# Editing a nanobody against a Paenibacillaceae esterase

The target is an esterase family protein from Paenibacillaceae, and the sequence used here may be one domain of it.

Target sequence: MSVQPFPFFSGALYQRKLCNVYLPPSYDASPDRRYPVIYLLHGLYGHEASWLMKGNAEATLDAMIASGQLRESIVVMPSDGGYGQGTFYINWYNGGGRFEDYLLYDLIPAIDREFRTVADRSGRAVSGLSMGGYGAFMLALRNPELFGAAASISGALMSTALMTEDLLRTEISRMIGPLQGPYVREHDLHVLASRRVREAQRPALHFNCGTSDYLYPLNTAYKVLLDQLGYAHEYFEFEGEHNWDYFGTHLKEALRFIEQYFAQA

Starting nanobody: QLQLVESGGGLVQAGGSMRLSCAASGTIHFLAGGWHRQAPGKQRELVAKIFLEIINYDDSVKGRFTISRDNTKNTVYLQMNSLKVEDTAVYYCAAVDVLTPVKRYWGQGTQVTVSS

Co-folded model of the target and the binder:
């Protein structure tokens, strides 16, 4: 009842794509009401059903809306566009896919046309796990006019400088190009935060991570960076590893942060 | 101080199995890890690597070797099955430290010898 598939055409990928859309309880009965939108991104080897099948997202949304912890919202769960290892939600430097453009210029406009959304940054947030945590921060920090808030769960919150090592280089150069080129910097979450901290429009940021997660040092390093920059943020850590038990359990902290943003906007 | 320690090498008969371990100490975490090997008179070559959850193998070992990671022990493993004489080499563990991202660390190496 609350979740329906939504097919749309992606000009950026030149393909038909599918996402899953959660509609809030009042949607059908309230034809004059518009709702904020949360984009919820999956990790590596995932797809548009991952949050529903593995993360218990529908039950979490139902419970939080029923208890008043989250205002009624539309939640969009897209694929990363590639249906493979992972696209990192980037327009790939080598031309292998315009996955950021697929989300920004195909998905978002299709959702705003089909559903009754608050179609601006005051009503648009993005969240995700692991690769999708990177994607949430990357999309919001690169596009502050579109997203007012981003929330990362166990995110791969890395500097693209890590991606320049020989051990990593072959896989990553397709996505971000030459080591010393501007494309690497345009996708580096450390660089992006540094640029946004002094700008009038900057996304509100939340991130959390399990203390036994192999990505935990990346999350603590990013917290140190944001503290040094003076970029306001919310950071939590909990016991847990890099798995869907953690991601599903701690989705609620990401959603509660997004609610705080919606309440202020 | 030494940051990566390999163990598990030794002598094994062709067709046998062996498991190598590489434990990181200090602040190193396996964001990326890998195994390389160097046969006598040859250059060091990649065997297997892991980045986040993405795993890649050299074609010569696909289906026979498996890389894995145990985050609670901060350790990377190489399970080697169906070993061949041509797998004889010194095996090196490599890692990229999340706190020093441009620096790769190498272990001291462990000898694997496959007898016919």
């Amino acid at each position: 009842m609350s979740v329906q598939p939504f097919p749309f055409f992606s000009g950026a990928l030149y393909q038909r794509k599918l996402c899953n859309v959660y509609l809030p309880p009042s949607y059908d009965a309230s034809p004059d009401r518009r709702y904020p939108v949360i984009y919820l991104l999956h990790g590596l080897y995932g797809h548009e059903a991952s949050w529903l099948m593995k993360g218990n997202a529908e039950a979490t949304l139902d419970a939080m809306i029923a208890s008043g912890q989250l205002r009624e919202s539309i939640v969009v769960m897209p694929s990363d566009g590639g249906y493979g290892q992972g696209t990192f939600y980037i327009n790939w430097y080598n031309g292998g896919g315009r996955f950021e453009d697929y989300l920004l210029y195909d998905l978002i406009p299709a959702i705003d046309r089909e559903f009754r959304t608050v179609a601006d940054r005051s009503g648009r947030a993005v969240s995700g796990l692991s690769m999708g945590g990177y994607g949430a921060f990357m999309l919001a920090l690169r596009n502050p006019e579109l997203f007012g808030a981003a929330a990362s769960i166990s995110g791969a919150l890395m500097s693209t400088a890590l991606m320049t090592e020989d051990l990593l280089r072959t896989e990553i150069s397709r996505m971000i190009g030459p080591l010393q080129g501007p494309y690497v910097r345009e996708h580096d979450l450390h660089v992006l935060a540094s640029r946004r901290v002094r700008e009038a429009q900057r996304p509100a940021l939340h991130f959390n991570c399990g203390t036994s997660d192999y990505l935990y040092p990346l999350n603590t390093a990013y917290k140190v960076l944001l503290d040094q920059l003076g970029y306001a943020h919310e950071y939590f850590e909990f016991e847990g590893e890099h798995n869907w038990d953690y991601f599903g359990t701690h989705l609620k902290e990401a959603l509660r942060f997004i609610e705080q943003y919606f309440a202020q906007a | 101080q030494l940051q990566l320690v390999e163990s598990g090498g030794g002598l094994v008969q062709a067709g046998g199995s062996m498991r190598l371990s590489c434990a990181a100490s200090g602040t190193i975490h396996f964001l990326a890890g890998g195994w390389h090997r160097q046969a006598p008179g040859k250059q060091r070559e990649l065997v297997a690597k892991i980045f986040l959850e993405i795993i890649n193998y050299d074609d010569s070992v696909k289906g026979r070797f498996t890389i894995s990671r145990d985050n609670t022990k901060n350790t990377v493993y190489l399970q080697m099955n169906s070993l061949k004489v041509e797998d004889t080499a010194v095996y090196y563990c490599a890692a990229v430290d999340v706190l020093t991202p441009v620096k790769r660390y190498w272990g001291q190496g462990t000898q694997v010898t496959v007898s016919s």

Residues are numbered sequentially along each chain, without an antibody numbering scheme. The site on the target spans helices and loops. One stretch, from L162 to I172, mixes leucines with the acidic E165, D166 and E171. Another runs from Y214 to L218, and loop residues including L44, F88 and A156 add further nonpolar surface. The starting nanobody meets this site with all three CDRs and with framework residues R69 and N71.

All structures here are computer models, and the effects on binding are predicted from them rather than measured. Each round edits the working design, the best one so far, and is judged against it.

## CDR3 and the acidic stretch

Round 1 makes the CDR3 edit R104T, which is predicted to boost binding. The arginine lies against target D166 and L167 but forms no salt bridge, despite the acids nearby. Threonine instead hydrogen bonds to target E165 through both its side chain and its backbone. A short polar group in the right place appears to be worth more here than a long, unpaired positive charge. R104T enters the working design.

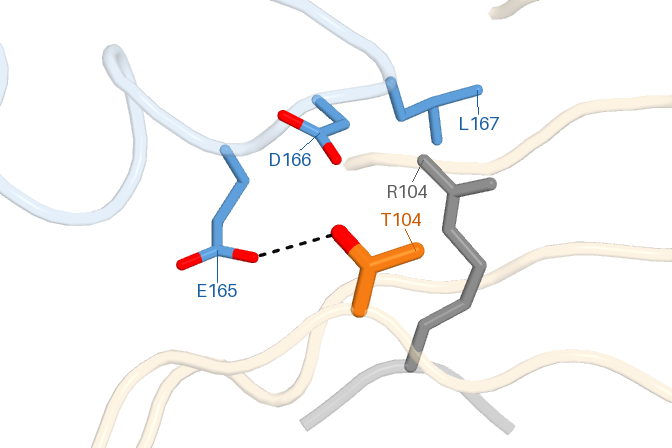
R104T is shown with the old side chain in gray, the new one in orange, and target E165, D166 and L167 in blue. The close-ups each come from a single predicted structure, whose polar contacts are dashed; the text counts only contacts that most of the models share.

## CDR2 and the nonpolar patches

Round 2 tries L52W in CDR2, and predicted binding is greatly diminished. The leucine sits among target L44, F88, A156 and Y214. With tryptophan, the complex cannot be modelled reliably, so there are no new contacts to interpret. The indole may simply be too large for the space. L52 stays.

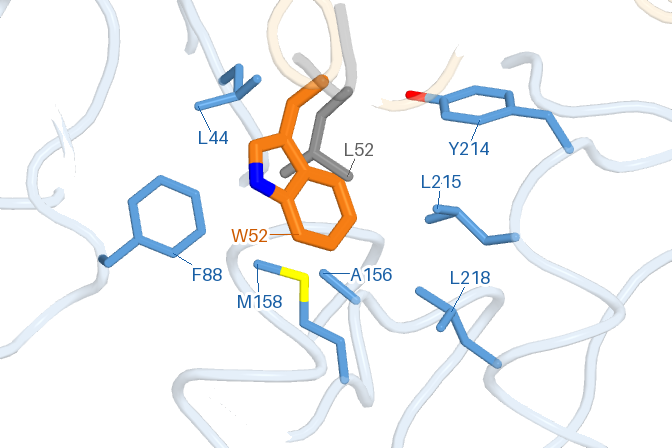
L52W is shown among target residues including L44, F88, A156 and Y214.

In round 3, L52Y is also predicted to diminish binding sharply. Again no dependable arrangement emerges to compare with the leucine's nonpolar contacts. Both results suggest that a bulky, rigid ring is hard to accommodate in this design, and the edit is dropped.

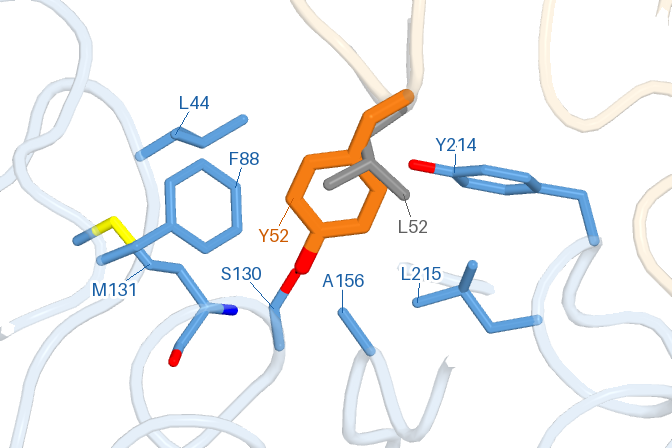
L52Y appears with target L44, F88, S130, M131 and Y214 among its neighbors.

Round 4 combines edits in CDR2 and CDR3, I54M+V98A, and the pair is predicted to boost binding. Binder I54 touches target L44 and Q85, whereas methionine touches L44 and F88. At binder position 98, valine's contact with target L218 gives way to alanine's with P217. Binder H29 also comes to rest on target Y214.

A flexible, sulfur-containing side chain often fits well against an aromatic ring, and alanine may let CDR3 settle closer to the proline. Neither edit is tested alone, so the credit belongs to the pair. Both are carried forward.

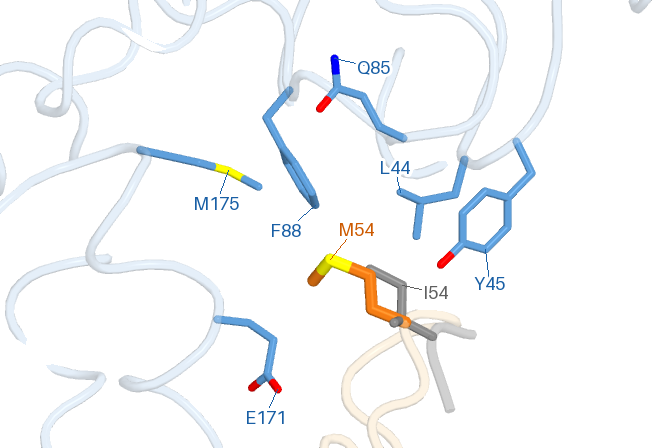
I54M is shown with nearby target residues, including L44, Q85, F88 and E171.

## The CDRs along the target's leucines

L31S, the CDR1 edit of round 5, is predicted to diminish binding severely. In the working design, this leucine leans on target L168. Serine only grazes target Y214, L215 and L218. Binder F51 gains contact with target M158, but binder H29 leaves target Y214, and binder A32 and K49 stop packing against target L167. A small hydroxyl side chain is probably a poor filler for this greasy spot, and the disturbance seems to spread to its neighbors. L31 is retained.

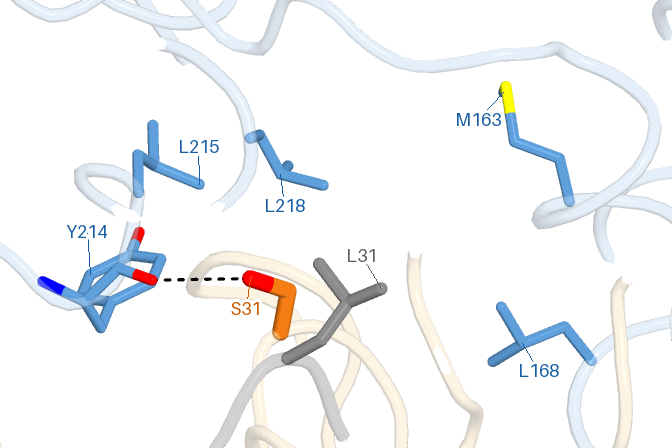
L31S is drawn alongside target M163, L168, Y214, L215 and L218.

Round 6 places V102Y in CDR3 and leaves predicted binding essentially unchanged. The valine rests on target L162, while tyrosine merely brushes L162, T164 and E165. Binder P101 takes up contact with target L162, which may offset the loss. The position seems to tolerate a ring without profiting from it, so the working design keeps valine.

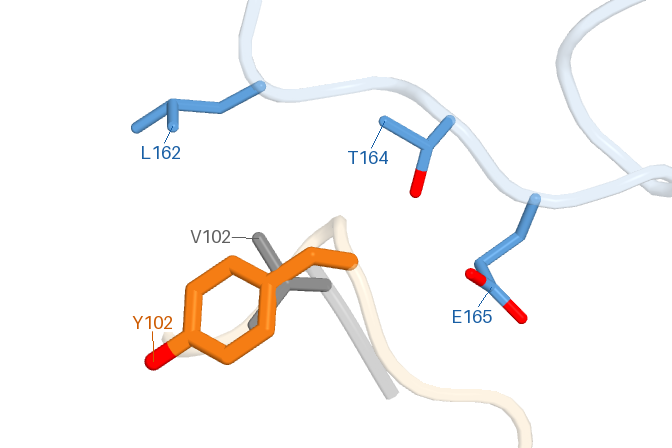
V102Y is shown next to target L162, T164 and E165.

With A32I in CDR1, round 7 sees predicted binding fall steeply. Alanine contacts target L167, and isoleucine reaches both L167 and L168. However, binder T104 loses its backbone hydrogen bond to target E165. The branched side chain may act as a wedge, adding local packing while disturbing the fit of CDR3. The edit is set aside.

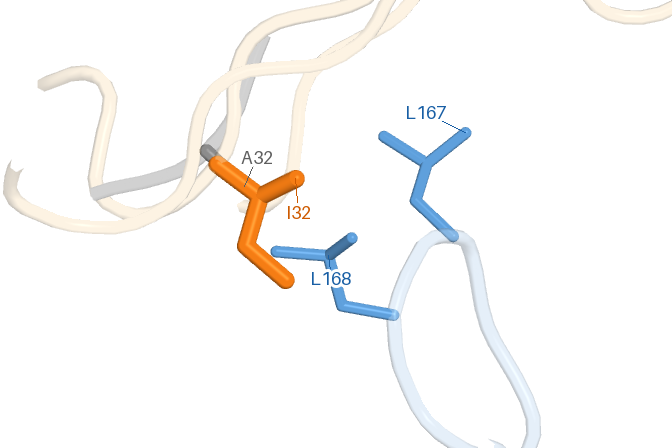
A32I appears beside target L167 and L168.

Round 8 tests V96K in CDR3, which is predicted to diminish binding by a wide margin. Valine fits against target E165, L167 and L168. Lysine keeps only L167 of these and adds a hydrogen bond to target T164. Elsewhere, binder T104 trades its bonds with target E165 for one with D166, binder L31 leaves target L168, and binder R69 gains a bond to target Y214. The new polar contacts apparently cannot repay the cost of putting a long, charged side chain against the leucines. V96 remains.

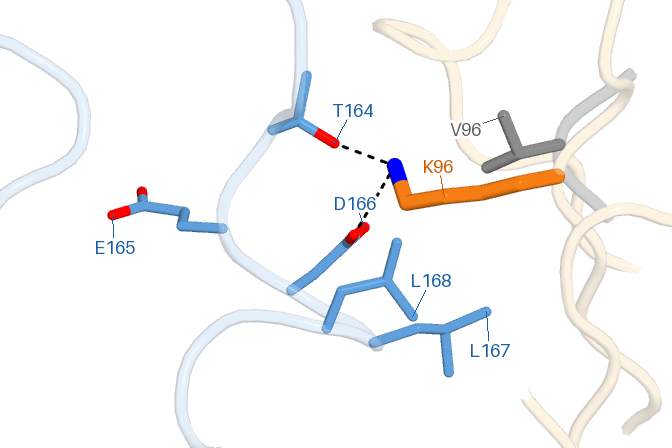
V96K is shown along the target stretch from T164 to L168.

Round 9 pairs G34S+K49A, in CDR1 and CDR2, and strongly diminishes predicted binding. Binder G34 has only a glancing contact with target L167. Binder K49 does much more: it lies against L167, hydrogen bonds to that residue's backbone and forms a salt bridge with target E171. Neither replacement holds a consistent contact. The nanobody shifts, with its H29 coming off target Y214 and its L31 and F51 off target L168. Losing the lysine is the likelier cause, though the serine's share cannot be separated out. Neither edit is kept.

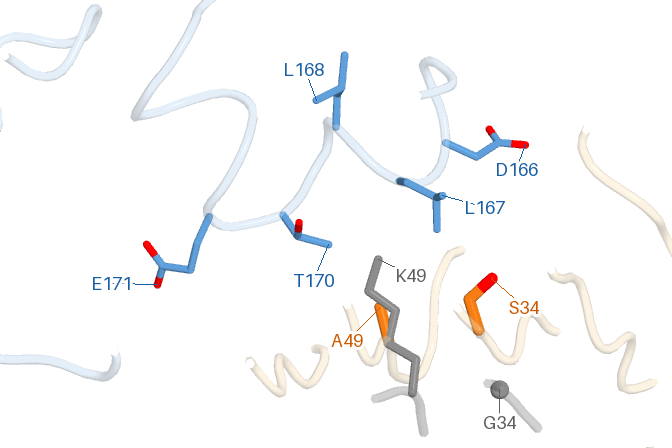
G34S+K49A is drawn with target D166, L167, L168, T170 and E171.

In round 10, A98F in CDR3 is predicted to diminish binding greatly. Alanine sits on target P217, but phenylalanine gives that up and only skims target L162 and L218. CDR1 changes partners too: binder L31 moves from target L168 to L218, binder A32 moves from target L167 to L168, and binder H29 loses target Y214. Binder F51 picks up target M158. The ring seems to find no seat of its own and to push the surrounding contacts out of register. A98 stays in place.

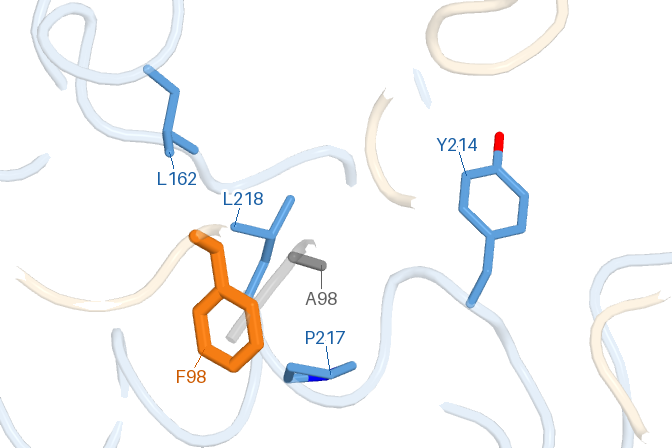
A98F is shown near target L162, Y214, P217 and L218.

## CDR2 at target F88 and the base of CDR3

Round 11 makes the CDR2 edit L52F, and it is predicted to diminish binding. In the current working design, the leucine's packing partner is target F88. Phenylalanine keeps F88 and adds target A156, M158, Y214 and L215. The contacts alone do not explain the decline, although a cost of fitting in a rigid ring would agree with the tryptophan and tyrosine results. Leucine is kept.

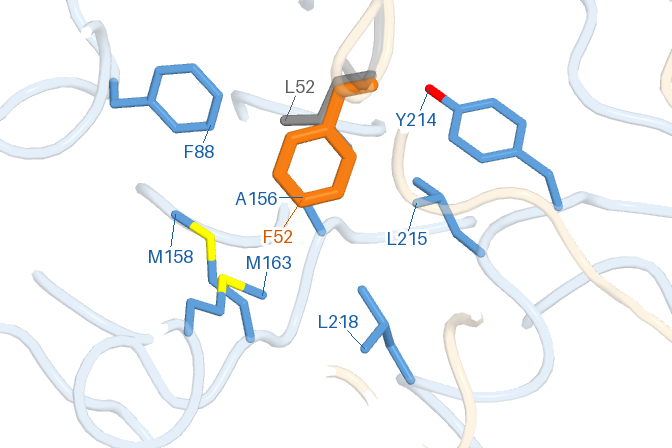
L52F appears among target residues including F88, A156, M158, Y214 and L215.

Predicted binding is sharply diminished by T104N, the CDR3 edit of round 12. Asparagine hydrogen bonds to target T164 and D166 in place of threonine's bonds to E165. Binder V96 also loses target E165, while binder H29 and L31 lose target Y214 and L168, respectively. Binder F51 gains target M158. Polarity alone seems insufficient here, perhaps because bonding to E165 in particular helps align the rest of the interface. T104 remains in the working design.

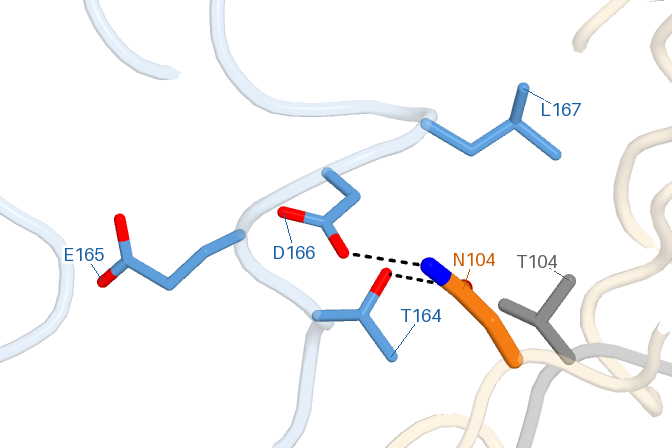
T104N is shown with target T164, E165, D166 and L167.

## Small side chains near target L167

Round 13 introduces A94G at the start of CDR3, which is predicted to diminish binding. Alanine and glycine both make only faint contact with target L167, so the contacts offer no explanation. Removing the methyl group might loosen the base of the loop. The edit is discarded.

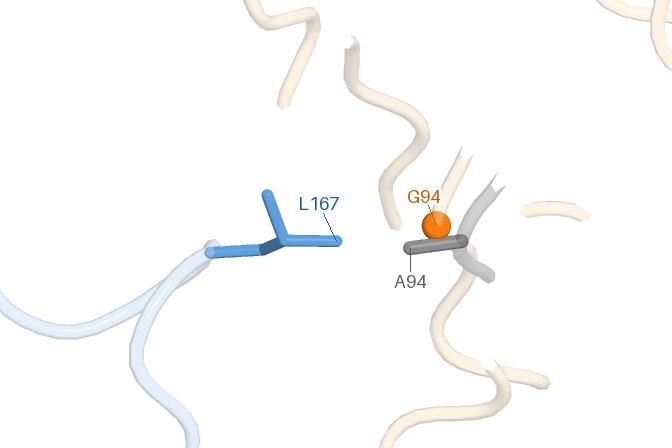
A94G is drawn beside target L167.

Round 14 introduces G33A in CDR1, which is predicted to boost binding. Glycine has no lasting contact with the target, and alanine just grazes target L167. The clearer changes lie elsewhere, as the backbone of binder L52 and framework residue R69 each gain a hydrogen bond to target Y214. Alanine restricts the backbone more than glycine does, so it may act indirectly by steadying a shape that suits the site. G33A joins the working design.

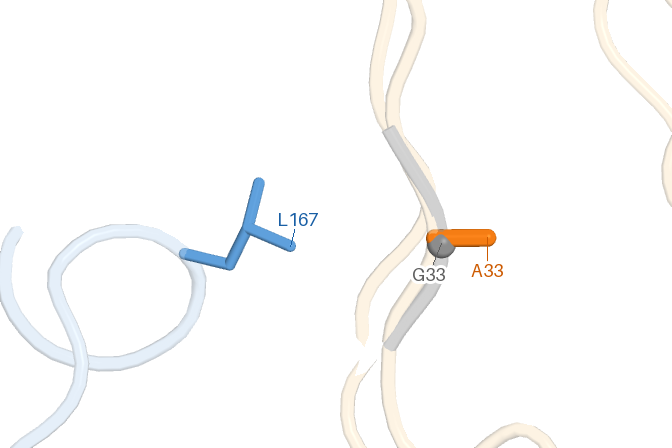
G33A is drawn beside target L167.

## CDR2 and CDR1 between target F88 and E171

Round 15 applies L52Y to CDR2 of the updated working design, and predicted binding is diminished. Unlike in round 3, the tyrosine can be placed and the penalty is less severe. It preserves leucine's contact with target F88 and the backbone bond to target Y214. It also lies against target L44, M131, A156, Y214 and L215, and hydrogen bonds to target S130 and the backbone of M131. These additions do not account for the loss, but crowding by a ring would fit every aromatic tried at this position. L52 is retained.

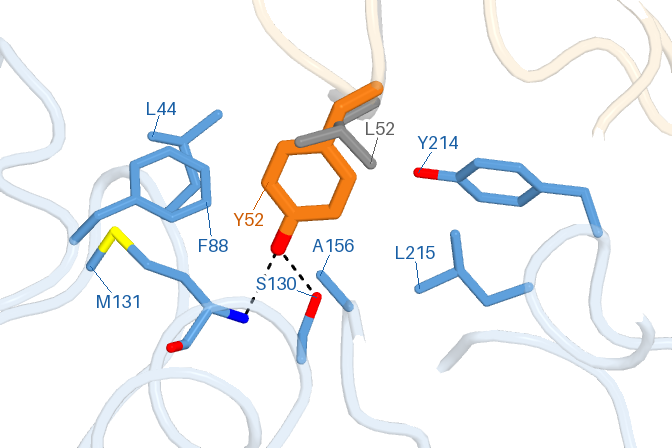
L52Y is shown with target L44, F88, S130, M131, A156, Y214 and L215.

In round 16, the CDR1 edit G34M is predicted to diminish binding. Methionine makes a full contact with target L167, which glycine hardly reaches. At the same time, binder K49 stops packing against that leucine, binder L31 leaves target L168, and binder R69 loses its bond to target Y214. The new side chain appears to compete for a surface that the lysine already covers. The edit is not adopted.

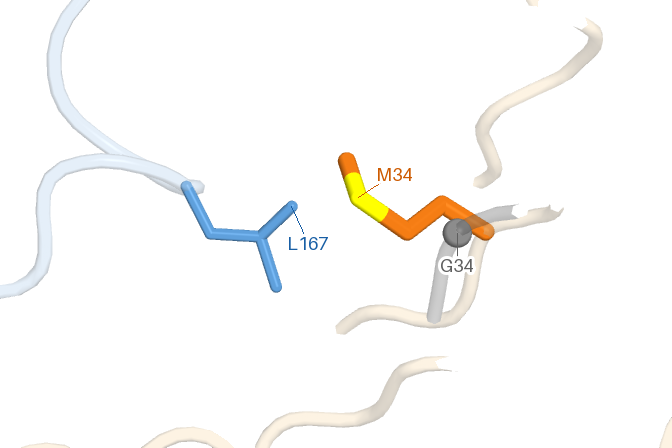
G34M appears next to target L167.

G34R, at the same position in round 17, diminishes predicted binding as well. Where glycine only brushes target L167, arginine lies against it, bonds to its backbone and to target T170, and forms a salt bridge with target E171. Much of this duplicates the role of binder K49, which loses both its packing and its hydrogen bond to L167. Binder M54 also loses contact with target E171. As with methionine, the new contacts seem to come at the expense of established ones. G34 stays.

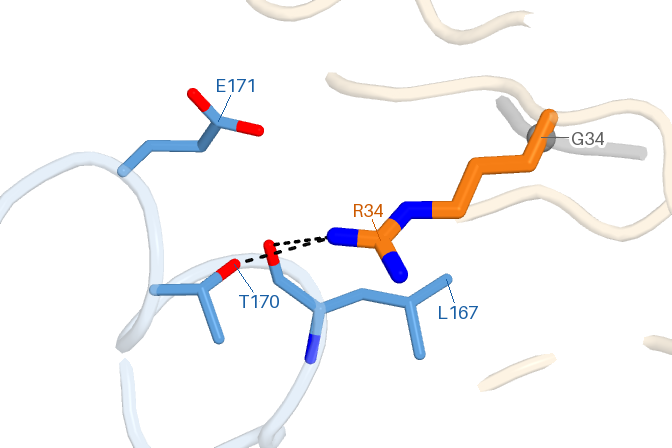
G34R is shown with target L167, T170 and E171.

## The whole interface

The best design overall is the one from round 14, carrying G33A+I54M+V98A+R104T. Together these edits are predicted to boost binding greatly over the starting nanobody, and the interface is modelled with confidence.

Final nanobody: QLQLVESGGGLVQAGGSMRLSCAASGTIHFLAAGWHRQAPGKQRELVAKIFLEMINYDDSVKGRFTISRDNTKNTVYLQMNSLKVEDTAVYYCAAVDALTPVKTYWGQGTQVTVSS

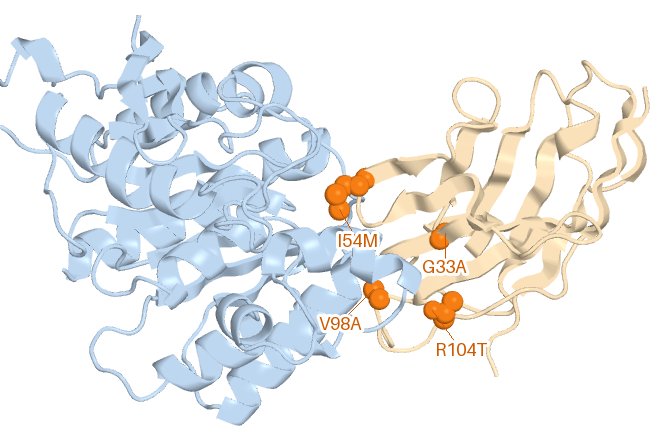
The whole final complex shows the target in pale blue and the nanobody in pale orange, with the side chains changed by G33A+I54M+V98A+R104T as orange spheres.

The predictions favor a binder that covers target L167 and L168 with closely fitted nonpolar side chains, here L31, A32, F51 and V96. Specific polar contacts flank that center. A lysine at binder position 49 links the backbone of target L167 with E171, which binder N56 also hydrogen bonds, and a threonine at 104 engages target E165.

Toward target L44 and F88, the favored design has leucine at 52 and methionine at 54, the latter tested only together with the alanine at 98 that meets target P217 and L218. Target Y214 is surrounded by binder H29, E53, R69, N71 and the backbone of L52. Of these supporting residues, H29, F51, E53, N56, R69 and N71 are never edited, so their roles rest on modelled contacts alone. Among the small binder residues, the predictions prefer alanine at 33 and 94 and glycine at 34, while position 102 accepts either valine or tyrosine.

The changes to avoid in the binder, by these predictions, are aromatic rings at 52 or 98, added bulk at 32 or 34, polar or charged replacements at 31 or 96, asparagine at 104, and probably the removal of K49. Extra contacts are no guarantee of better predicted binding, especially when they displace those already made with target E165, L167, L168 and Y214.